# Designing a nanobody against the sulfur carrier protein CysO

The binder covers a largely hydrophobic strand face of CysO, a sulfur carrier protein from Planctomycetia. The patch has an acidic rim and extends to a short helix and the C-terminal tail. The binder is a 114-residue nanobody (VHH), numbered sequentially rather than by an antibody scheme.

Target sequence: MNLVIPTALRKHCDGRKQIELTASTVGDALEGIAKDYPELHAALIGPDGDVASHINLFVNDQNVRDLSGLQTVAGERDELLIVSALAGG

Starting binder: QVQLQESGGGLVQAGGSLRLSCAASGSLSEIISMGWYRQAPGKQREFVAISHYDRPLYAGSVKGRFTISRDNAKNTVYLQMNSLEPEDTAVYYCNVEDDDGDYWGQGTQVTVSA

Folding the sequences together gives this model.
């Protein structure tokens, strides 16, 4: 799946706009970035191990909060879009 | 360098409608998304709707009641809010994301009375 990175978070992944990941669920995809981009992972996953409350993730056009959350199934051709509600300051 | 001009907030009775607008100007690169977030007293800021390029995406709580639209020639995003409920009461913030940054408006108060 293709992880699309908002501009404010690109500082955590060497300026990348997108990261290609191989995983079968949203949760596995996000854990796949923890080794290479630990700061990006920390921005997305809250202290309880779920998606941070200010983050919304869309598999294509569907919010994972309306699906199965981190257990949402997603494949090679899917886009995972990150939307952050954090104020800039 | 980037300025956001928000308008359209105010007081409305439950069941009513408001239309928010936000015009972006200044030193913008390629705009990725324009949209709206809101913060009610004592709560975290939450996602409402964005136009990611020209794809509208909505929070579940507003889907079917709110409609986002975008005028790319004017770099302006609109939020048509219909069937408003007291729970929609919040400060609404415009957000614009381009390749260089993430820009936030000052916020406009929306108050929905019973």
């Amino acid at each position: 799946m293709n992880l699309v990175i908002p501009t404010a978070l690109r500082k955590h992944c060497d300026g990348r706009k997108q990261i290609e990941l191989t995983a079968s669920t949203v949760g596995d995809a996000l854990e796949g970035i923890a080794k290479d981009y630990p700061e990006l992972h920390a921005a997305l996953i809250g202290p309880d191990g779920d998606v941070a409350s200010h983050i919304n993730l869309f598999v294509n056009d569907q919010n994972v909060r309306d699906l199965s959350g981190l257990q949402t199934v997603a494949g090679e051709r899917d886009e995972l879009l990150i939307v952050s509600a954090l104020a800039g300051g | 360098q980037v300025q956001l001009q928000e308008s359209g907030g105010g007081l409305v009775q439950a069941g009513g409608s408001l239309r928010l607008s936000c015009a972006a100007s200044g030193s913008l690169s390629e705009i990725i998304s324009m949209g709206w977030y809101r913060q009610a007293p004592g709560k975290q800021r939450e996602f409402v709707a964005i136009s990611h390029y020209d794809r509208p995406l909505y929070a579940g709580s507003v889907k079917g009641r709110f409609t986002i639209s975008r005028d790319n020639a004017k770099n302006t995003v609109y939020l048509q809010m219909n069937s408003l409920e007291p729970e929609d009461t919040a400060v609404y913030y415009c957000n614009v994301e381009d390749d260089d940054g993430d820009y936030w408006g000052q916020g406009t108060q929306v108050t929905v009375s019973a």

All structures and binding changes here are computed, and none is confirmed by measurement. Every mutation is in the binder, and each variant is built from and compared with the incumbent, the best design so far.

At the outset, the binder's framework rests on the target's Phe58, Val83, Ala85 and Ala87. CDR2 meets the target's Phe58, Asp61 and Leu81, while CDR3 makes polar contacts with its Thr7, Arg10 and Lys17.

## CDR2 and the strand face

The binder's His52 lies against the target's Leu81, and Leu57 against its Phe58 and Asp61. Where does the H52F, L57R variant stand relative to the starting design?

Result: Ahead in predicted binding, so it becomes the incumbent. Phe52 adds a contact with the target's Val4. Arg57 keeps leucine's contacts and hydrogen-bonds to the target's Asn60 backbone, although the binder's Arg55 loses its salt bridge to Asp61. Either mutation could help: phenylalanine suits a hydrophobic patch, and arginine an acidic rim.

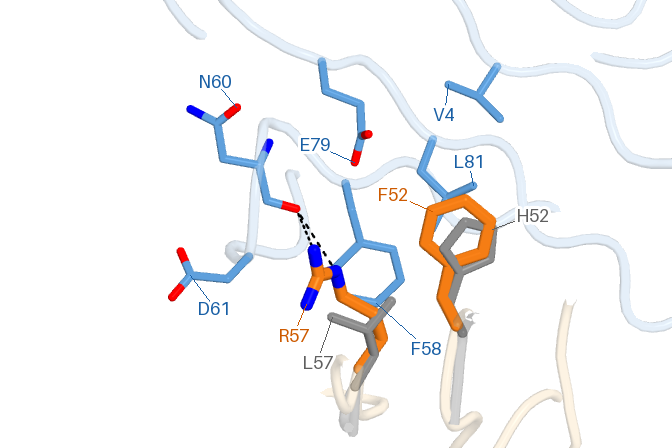
L57R and H52F near the target's Val4, Phe58, Asn60, Asp61 and Leu81, with old side chains gray, new ones orange and target residues blue. Throughout, dashed lines are the polar contacts of just the one model drawn; only those that persist from model to model count as bonds in the text.

The binder's Ile32 (CDR1) and Gly101 (CDR3) only graze the target's helix, while Phe52 and Arg57 hold the contacts just described. Do I32V, F52M, R57G and G101R weaken binding?

Result: Yes, greatly, in the prediction. Met52 gains the target's Pro6, but Gly57 hardly reaches Phe58, and hydrogen bonds to the target's Ser53 and Thr7 disappear. Removing the arginine side chain is a plausible cause, though not an isolated one.

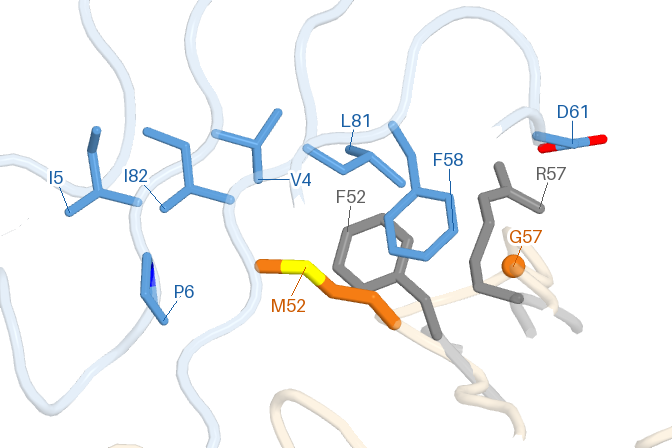
F52M and R57G near the target's Val4, Pro6, Phe58, Asp61 and Leu81.

Beside Arg57, the binder's Tyr58 brushes the target's Phe58 and Asn63. In CDR3, Gly101 skims the target's Thr7, and Asp102 its Ala8 and tail. Is the R57F, Y58W, G101Y, D102N variant a stronger or weaker candidate?

Result: Weaker, the prediction suggests. Phe57 adds packing on the target's Leu81 but cannot hydrogen-bond to Asn60. Asn102 settles on the target's Ala87, while Trp58 and Tyr101 gain little. The extra packing may not repay the lost polar contact.

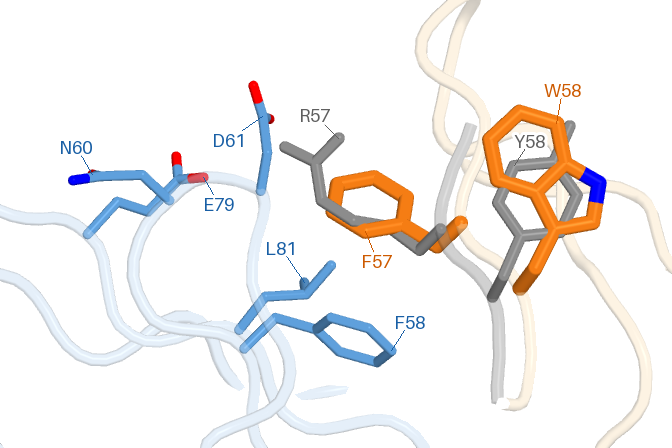
R57F and Y58W near the target's Phe58, Asn60, Asp61 and Leu81.

## CDR3 and the edge of CDR2

The binder's Ala59 lies at the fringe by the target's Asn63, and Gly101 just reaches its Thr7. What consequence do A59V and G101A have?

Result: Predicted binding becomes stronger, and both mutations join the incumbent. Val59 also grazes the target's Asn56, and Ala101 stays marginal. These contacts explain little, although alanine might stiffen the loop.

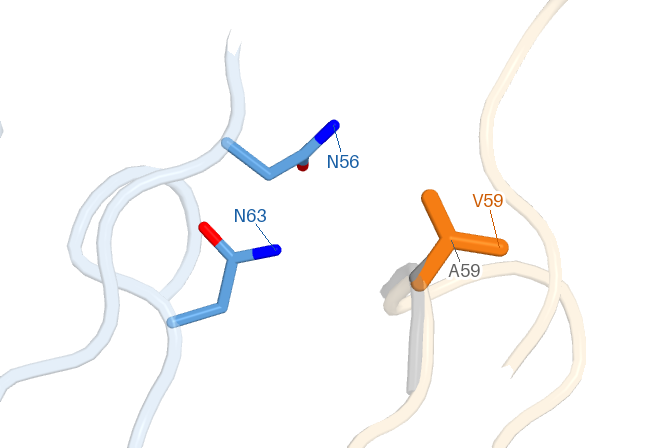
A59V beside the target's Asn56 and Asn63.

The binder's Asp100 lightly touches the target's Thr7, and Asp102 its Ala8, Gly88 and Gly89. How should the D100Y, D102V variant rank against the incumbent?

Result: Far below it in predicted binding. Val102 packs on the target's Ala87 and Tyr100 stays peripheral, while the binder's Tyr37 loses the target's Val83. Removing two negative charges may weaken attraction to the target's basic Arg10 and Lys17, or reshape CDR3.

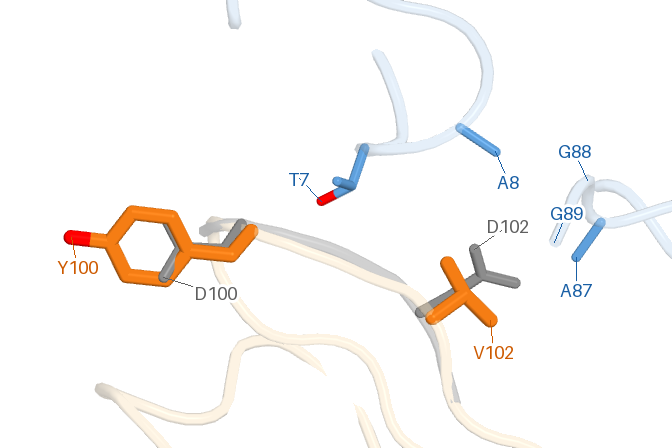
D102V and D100Y near the target's Thr7, Ala8, Ala87, Gly88 and Gly89.

The binder's Glu97 packs on the target's Pro6 and Thr7 and hydrogen-bonds to Thr7's side chain and backbone. Ile50 skims the target's Leu81 and Val83, and Asp100 and Ala101 skim Thr7. Where does the I50V, E97Y, D100V, A101V variant stand?

Result: Far behind in modelled binding. Tyr97 hydrogen-bonds to the target's Arg10 instead, the binder's Asp98 loses its backbone bond to Thr7, and none of the new valines makes lasting contact. Losing the hold on Thr7 probably outweighs Arg57's added contacts with the target's Asp61 and Leu81.

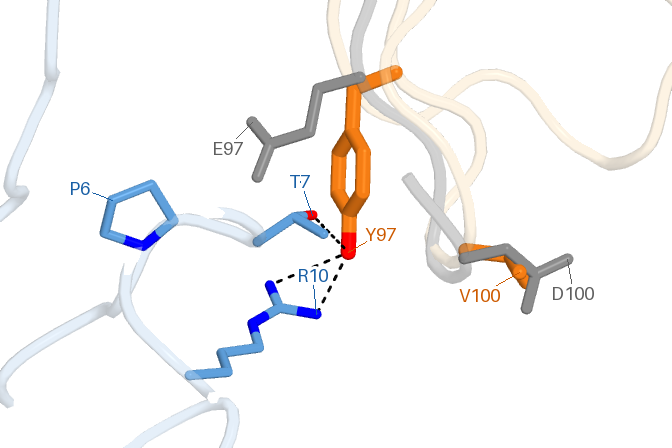
E97Y and D100V near the target's Pro6, Thr7 and Arg10.

## CDR2 and the acidic rim

The binder's Phe52 covers the target's Val4 and Leu81, and Arg57 bonds to its Asn60. Ser33 in CDR1 has no stable contact, and Ala101 only skims the target's Thr7. Do S33T, F52H, R57L and A101G weaken binding?

Result: Yes, they are predicted to. The Val4 contact and position 57's hydrogen bond vanish, although the binder's Arg55 takes up bonds to Asn60 and Asp61. Thr33 stays out of contact. Three of these mutations undo earlier accepted ones, which probably explains the loss.

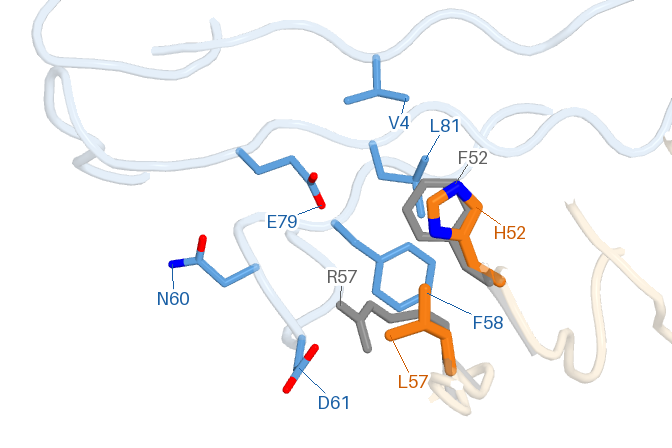
R57L and F52H near the target's Val4, Phe58, Asn60, Asp61 and Leu81.

With Phe52 and Arg57 placed as before, the binder's Val59 brushes the target's Asn56 and Asn63, and the Asp98 backbone bonds to its Thr7. Is the F52R, R57L, V59A, D98T variant a stronger or weaker candidate?

Result: Weaker, by prediction. Arg52 keeps the target's Leu81 but not Val4, and Thr98 preserves the backbone bond. Leu57 cannot bond to Asn60, a plausible cost even with the binder's Arg55 bridging to Asp61.

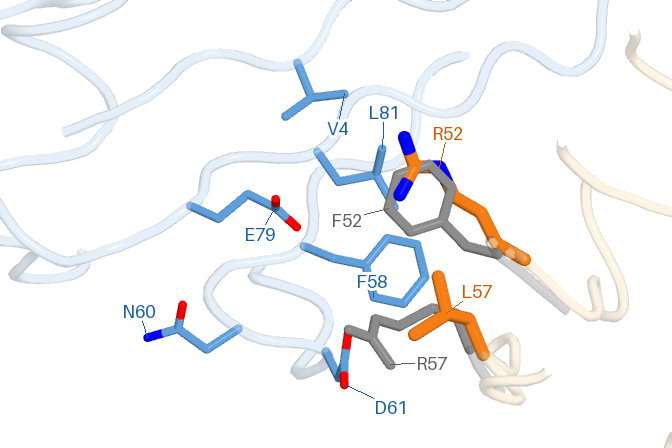
R57L and F52R near the target's Val4, Phe58, Asn60, Asp61 and Leu81.

The binder's Phe52 again starts on the target's Val4 and Leu81, and Arg57 on its Phe58, Asn60 and Asp61. What consequence do F52Y and R57F have?

Result: Computed binding becomes weaker. Tyr52 keeps both contacts, while Phe57 gains Leu81 and gives up the hydrogen bond. This suggests that the rim needs more than a hydrophobic ring, though the tyrosine hydroxyl could also carry a cost.

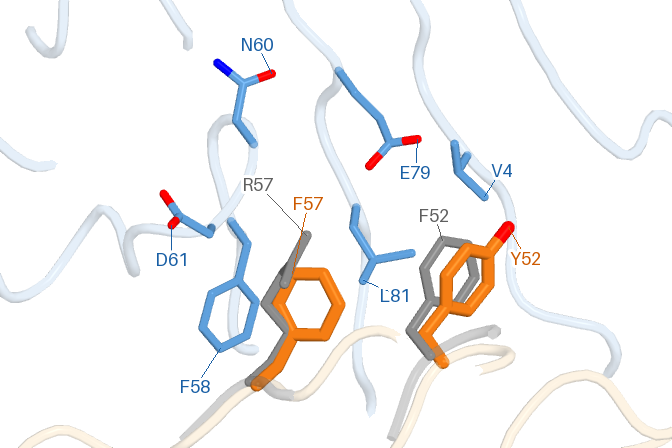
R57F and F52Y near the target's Val4, Phe58, Asn60, Asp61 and Leu81.

The binder's Arg57 reaches across the target's Phe58 to Asn60, while Ala101 sits at the edge of its Thr7. How should the R57N, A101S variant rank?

Result: Far below the incumbent in expected binding. Asn57 still packs on Phe58 and Asp61 but misses the Asn60 bond, and Ser101 remains marginal. Salt bridges from the binder's Arg55 and Lys63 to the target's Asp61 and Asp66 do not compensate. A short, neutral polar group seems a poor substitute for arginine.

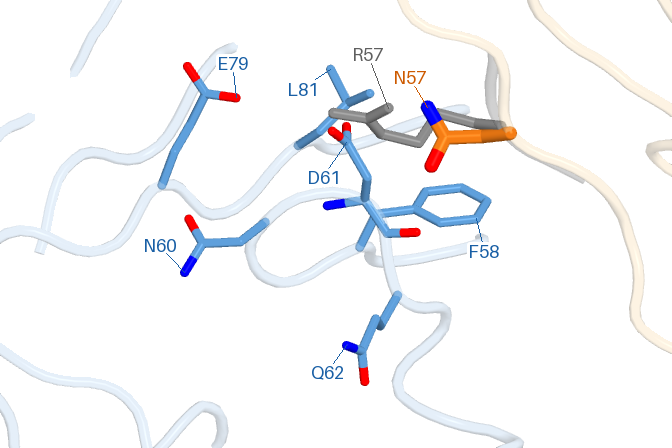
R57N near the target's Phe58, Asn60, Asp61 and Glu79.

## CDR1, CDR3 and the target's helix

The binder's Glu97 and Asp98 both bond to the target's Thr7, Ile32 grazes its Thr7 and Arg10, and Arg57 holds the rim. Where does the I32V, R57I, E97Q, D98S variant stand?

Result: Far behind in predicted binding. Ile57 retains only the target's Phe58, Gln97 only its Pro6, and Val32 drifts out of contact. Ser98 keeps the backbone bond. Losing hydrogen bonds at both the rim and the helix probably accounts for the drop.

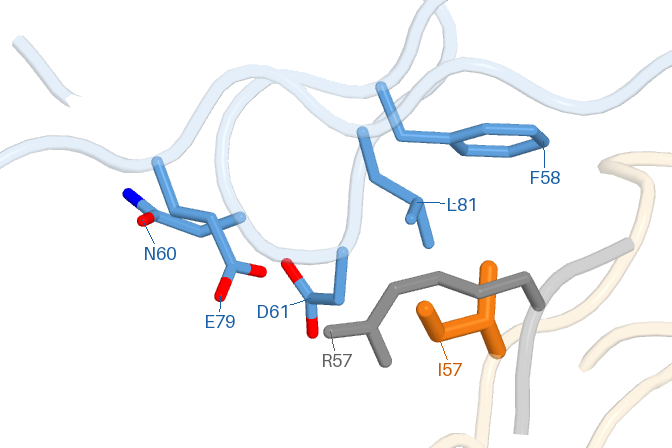
R57I near the target's Phe58, Asn60, Asp61 and Leu81.

The binder's Ile32 lightly meets the target's Thr7 and Arg10, and Val59 its Asn56 and Asn63. Do I32L and V59D weaken binding?

Result: Yes, the predicted loss is large. Leu32 keeps the same faint contacts and Asp59 brushes only Asn56, so the contacts offer no clear explanation. A negative charge near the target's acidic rim may be unfavorable.

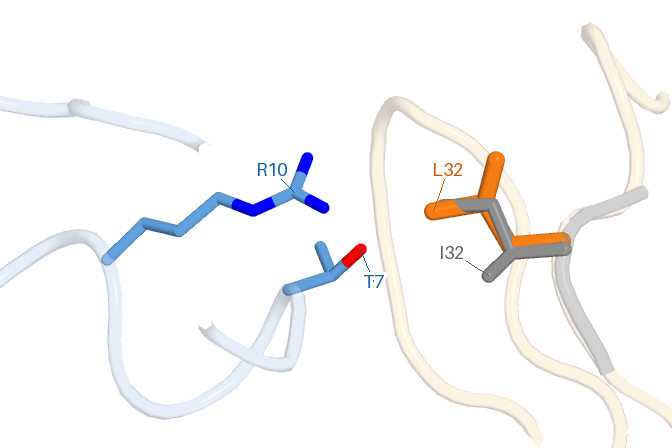
I32L beside the target's Thr7 and Arg10.

The binder's Ser33 makes no regular contact, Phe52 covers the target's Val4 and Leu81, Glu97 holds its Pro6 and Thr7, and Asp102 skims its Ala8 and tail. Is the S33T, F52R, E97D, D102N variant a stronger or weaker candidate?

Result: Stronger, the prediction suggests, and all four mutations are carried forward. Arg52 keeps Leu81, Asp97 keeps a hydrogen bond to Thr7, and Thr33 and Asn102 graze the tail. The binder's framework gains hydrogen bonds to the target's backbone, Tyr37 to Gly89 and Arg45 to Ala85 and Leu86.

Some contacts go, including the binder's Asp98 bond to Thr7 and its Arg55 salt bridge to the target's Glu79. Better seating of the tail may outweigh these losses, but no single mutation can be credited.

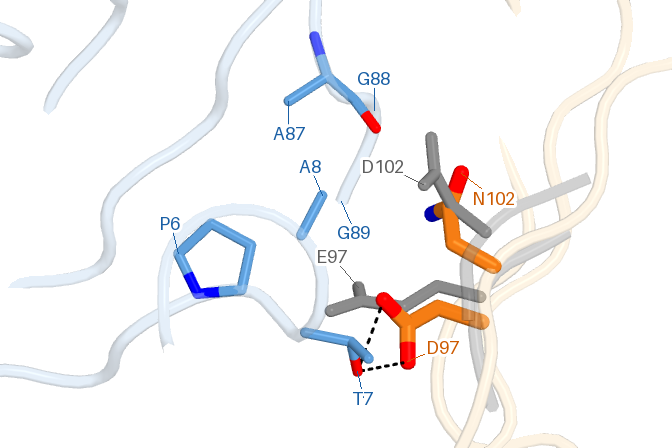
E97D and D102N near the target's Pro6, Thr7, Ala87, Gly88 and Gly89.

## CDR2 and the target's tail

The binder's Arg57 now packs on the target's Phe58 and Leu81, bonds to the Asn60 backbone, and forms salt bridges with Asp61 and Glu79. Thr33 grazes the target's Gly89. What consequence do T33S and R57L have?

Result: Predicted binding becomes much weaker. Leu57 only packs on Phe58 and Asp61, Ser33 loses contact, and the tail bonds from the binder's Tyr37 and Arg45 disappear. The binder's Arg52 bridges to Glu79 but apparently cannot replace Arg57's network.

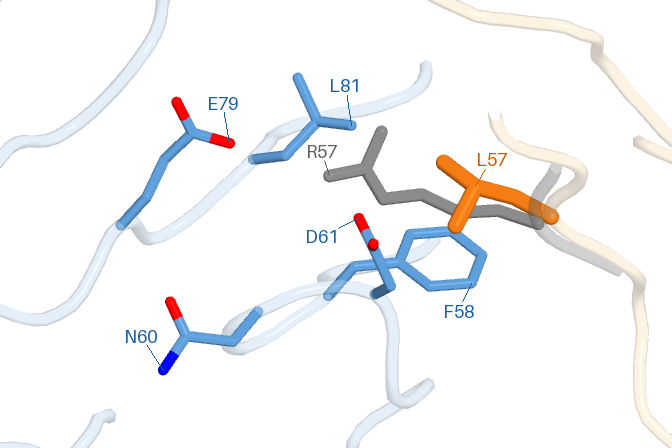
R57L near the target's Phe58, Asn60, Asp61, Glu79 and Leu81.

The binder's Arg52 rests on the target's Leu81, and Arg57 engages the acidic rim. How should the R52M, R57Y variant rank?

Result: Far below the incumbent in modelled binding. Met52 keeps Leu81 and Tyr57 packs well, but position 57's polar bonds go, along with the same tail bonds. Since Thr33 is retained, the hold on the tail may depend on how CDR2 sits.

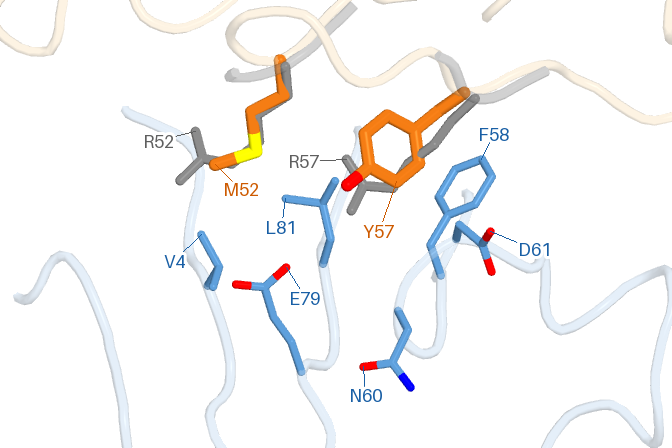
R57Y and R52M near the target's Phe58, Asp61, Glu79 and Leu81.

From the same contacts, with the binder's Arg52 on the target's Leu81 and Arg57 on the rim, where does the R52Q, R57Y variant stand?

Result: Far behind in predicted binding. Gln52 keeps Leu81, and the same polar bonds are lost. Hydrophobic and polar residues at position 52 fare alike, which points to Tyr57 or to the removal of both positive charges.

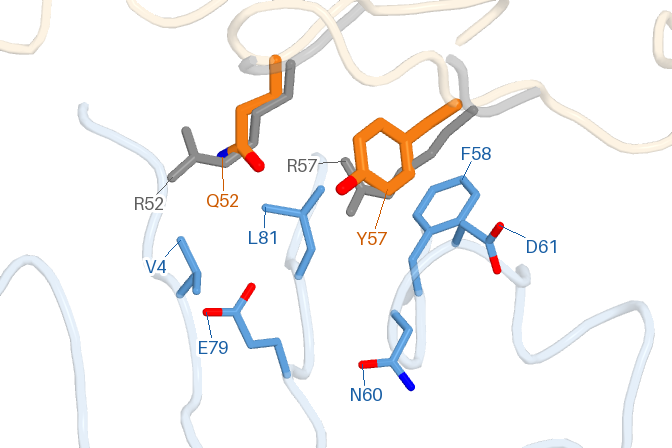
R57Y and R52Q near the target's Phe58, Asp61, Glu79 and Leu81.

## The whole interface

The best design overall carries S33T, H52R, L57R, A59V, E97D, G101A and D102N. It is predicted to bind far better than the starting design, with a confidently modelled interface.

Final binder: QVQLQESGGGLVQAGGSLRLSCAASGSLSEIITMGWYRQAPGKQREFVAISRYDRPRYVGSVKGRFTISRDNAKNTVYLQMNSLEPEDTAVYYCNVDDDDANYWGQGTQVTVSA

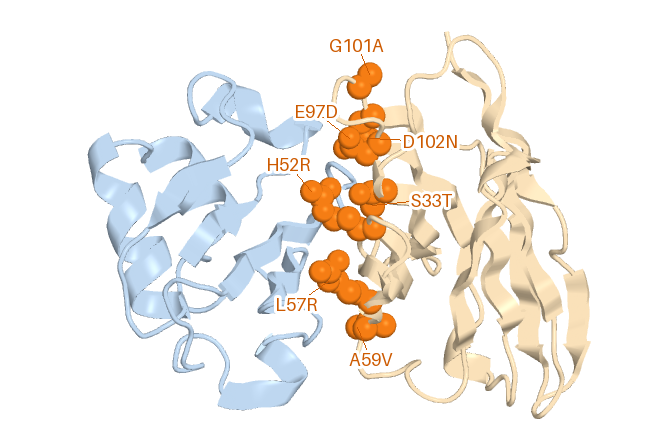
The final complex, with the target pale blue, the binder pale orange and side chains that differ from the start shown as orange spheres.

The predictions most consistently favor arginine at binder position 57. Its long chain lies over the target's Phe58 and Leu81, while its charged tip reaches Asn60, Asp61 and Glu79. Every variant replacing it falls behind, though always alongside other mutations. Position 52 seems more tolerant, with either phenylalanine or arginine covering Leu81 in accepted designs.

At the helix, the predictions favor acidic CDR3 residues: the binder's Asp97 bonds to the target's Thr7, and Asp99 pairs with its Arg10 and Lys17. The framework aromatics Tyr37, Phe47 and Trp104 cover the strand face and tail, and Tyr37, Arg45 and Asn95 hydrogen-bond to the tail's backbone. These framework residues, Asn95 and Asp99 are never mutated, so their roles are inferred from the structures.

The predictions argue against neutral residues at position 57 and against trading the acids at 97 or 100 for uncharged side chains. More tentatively, they also disfavor a negative charge at position 59.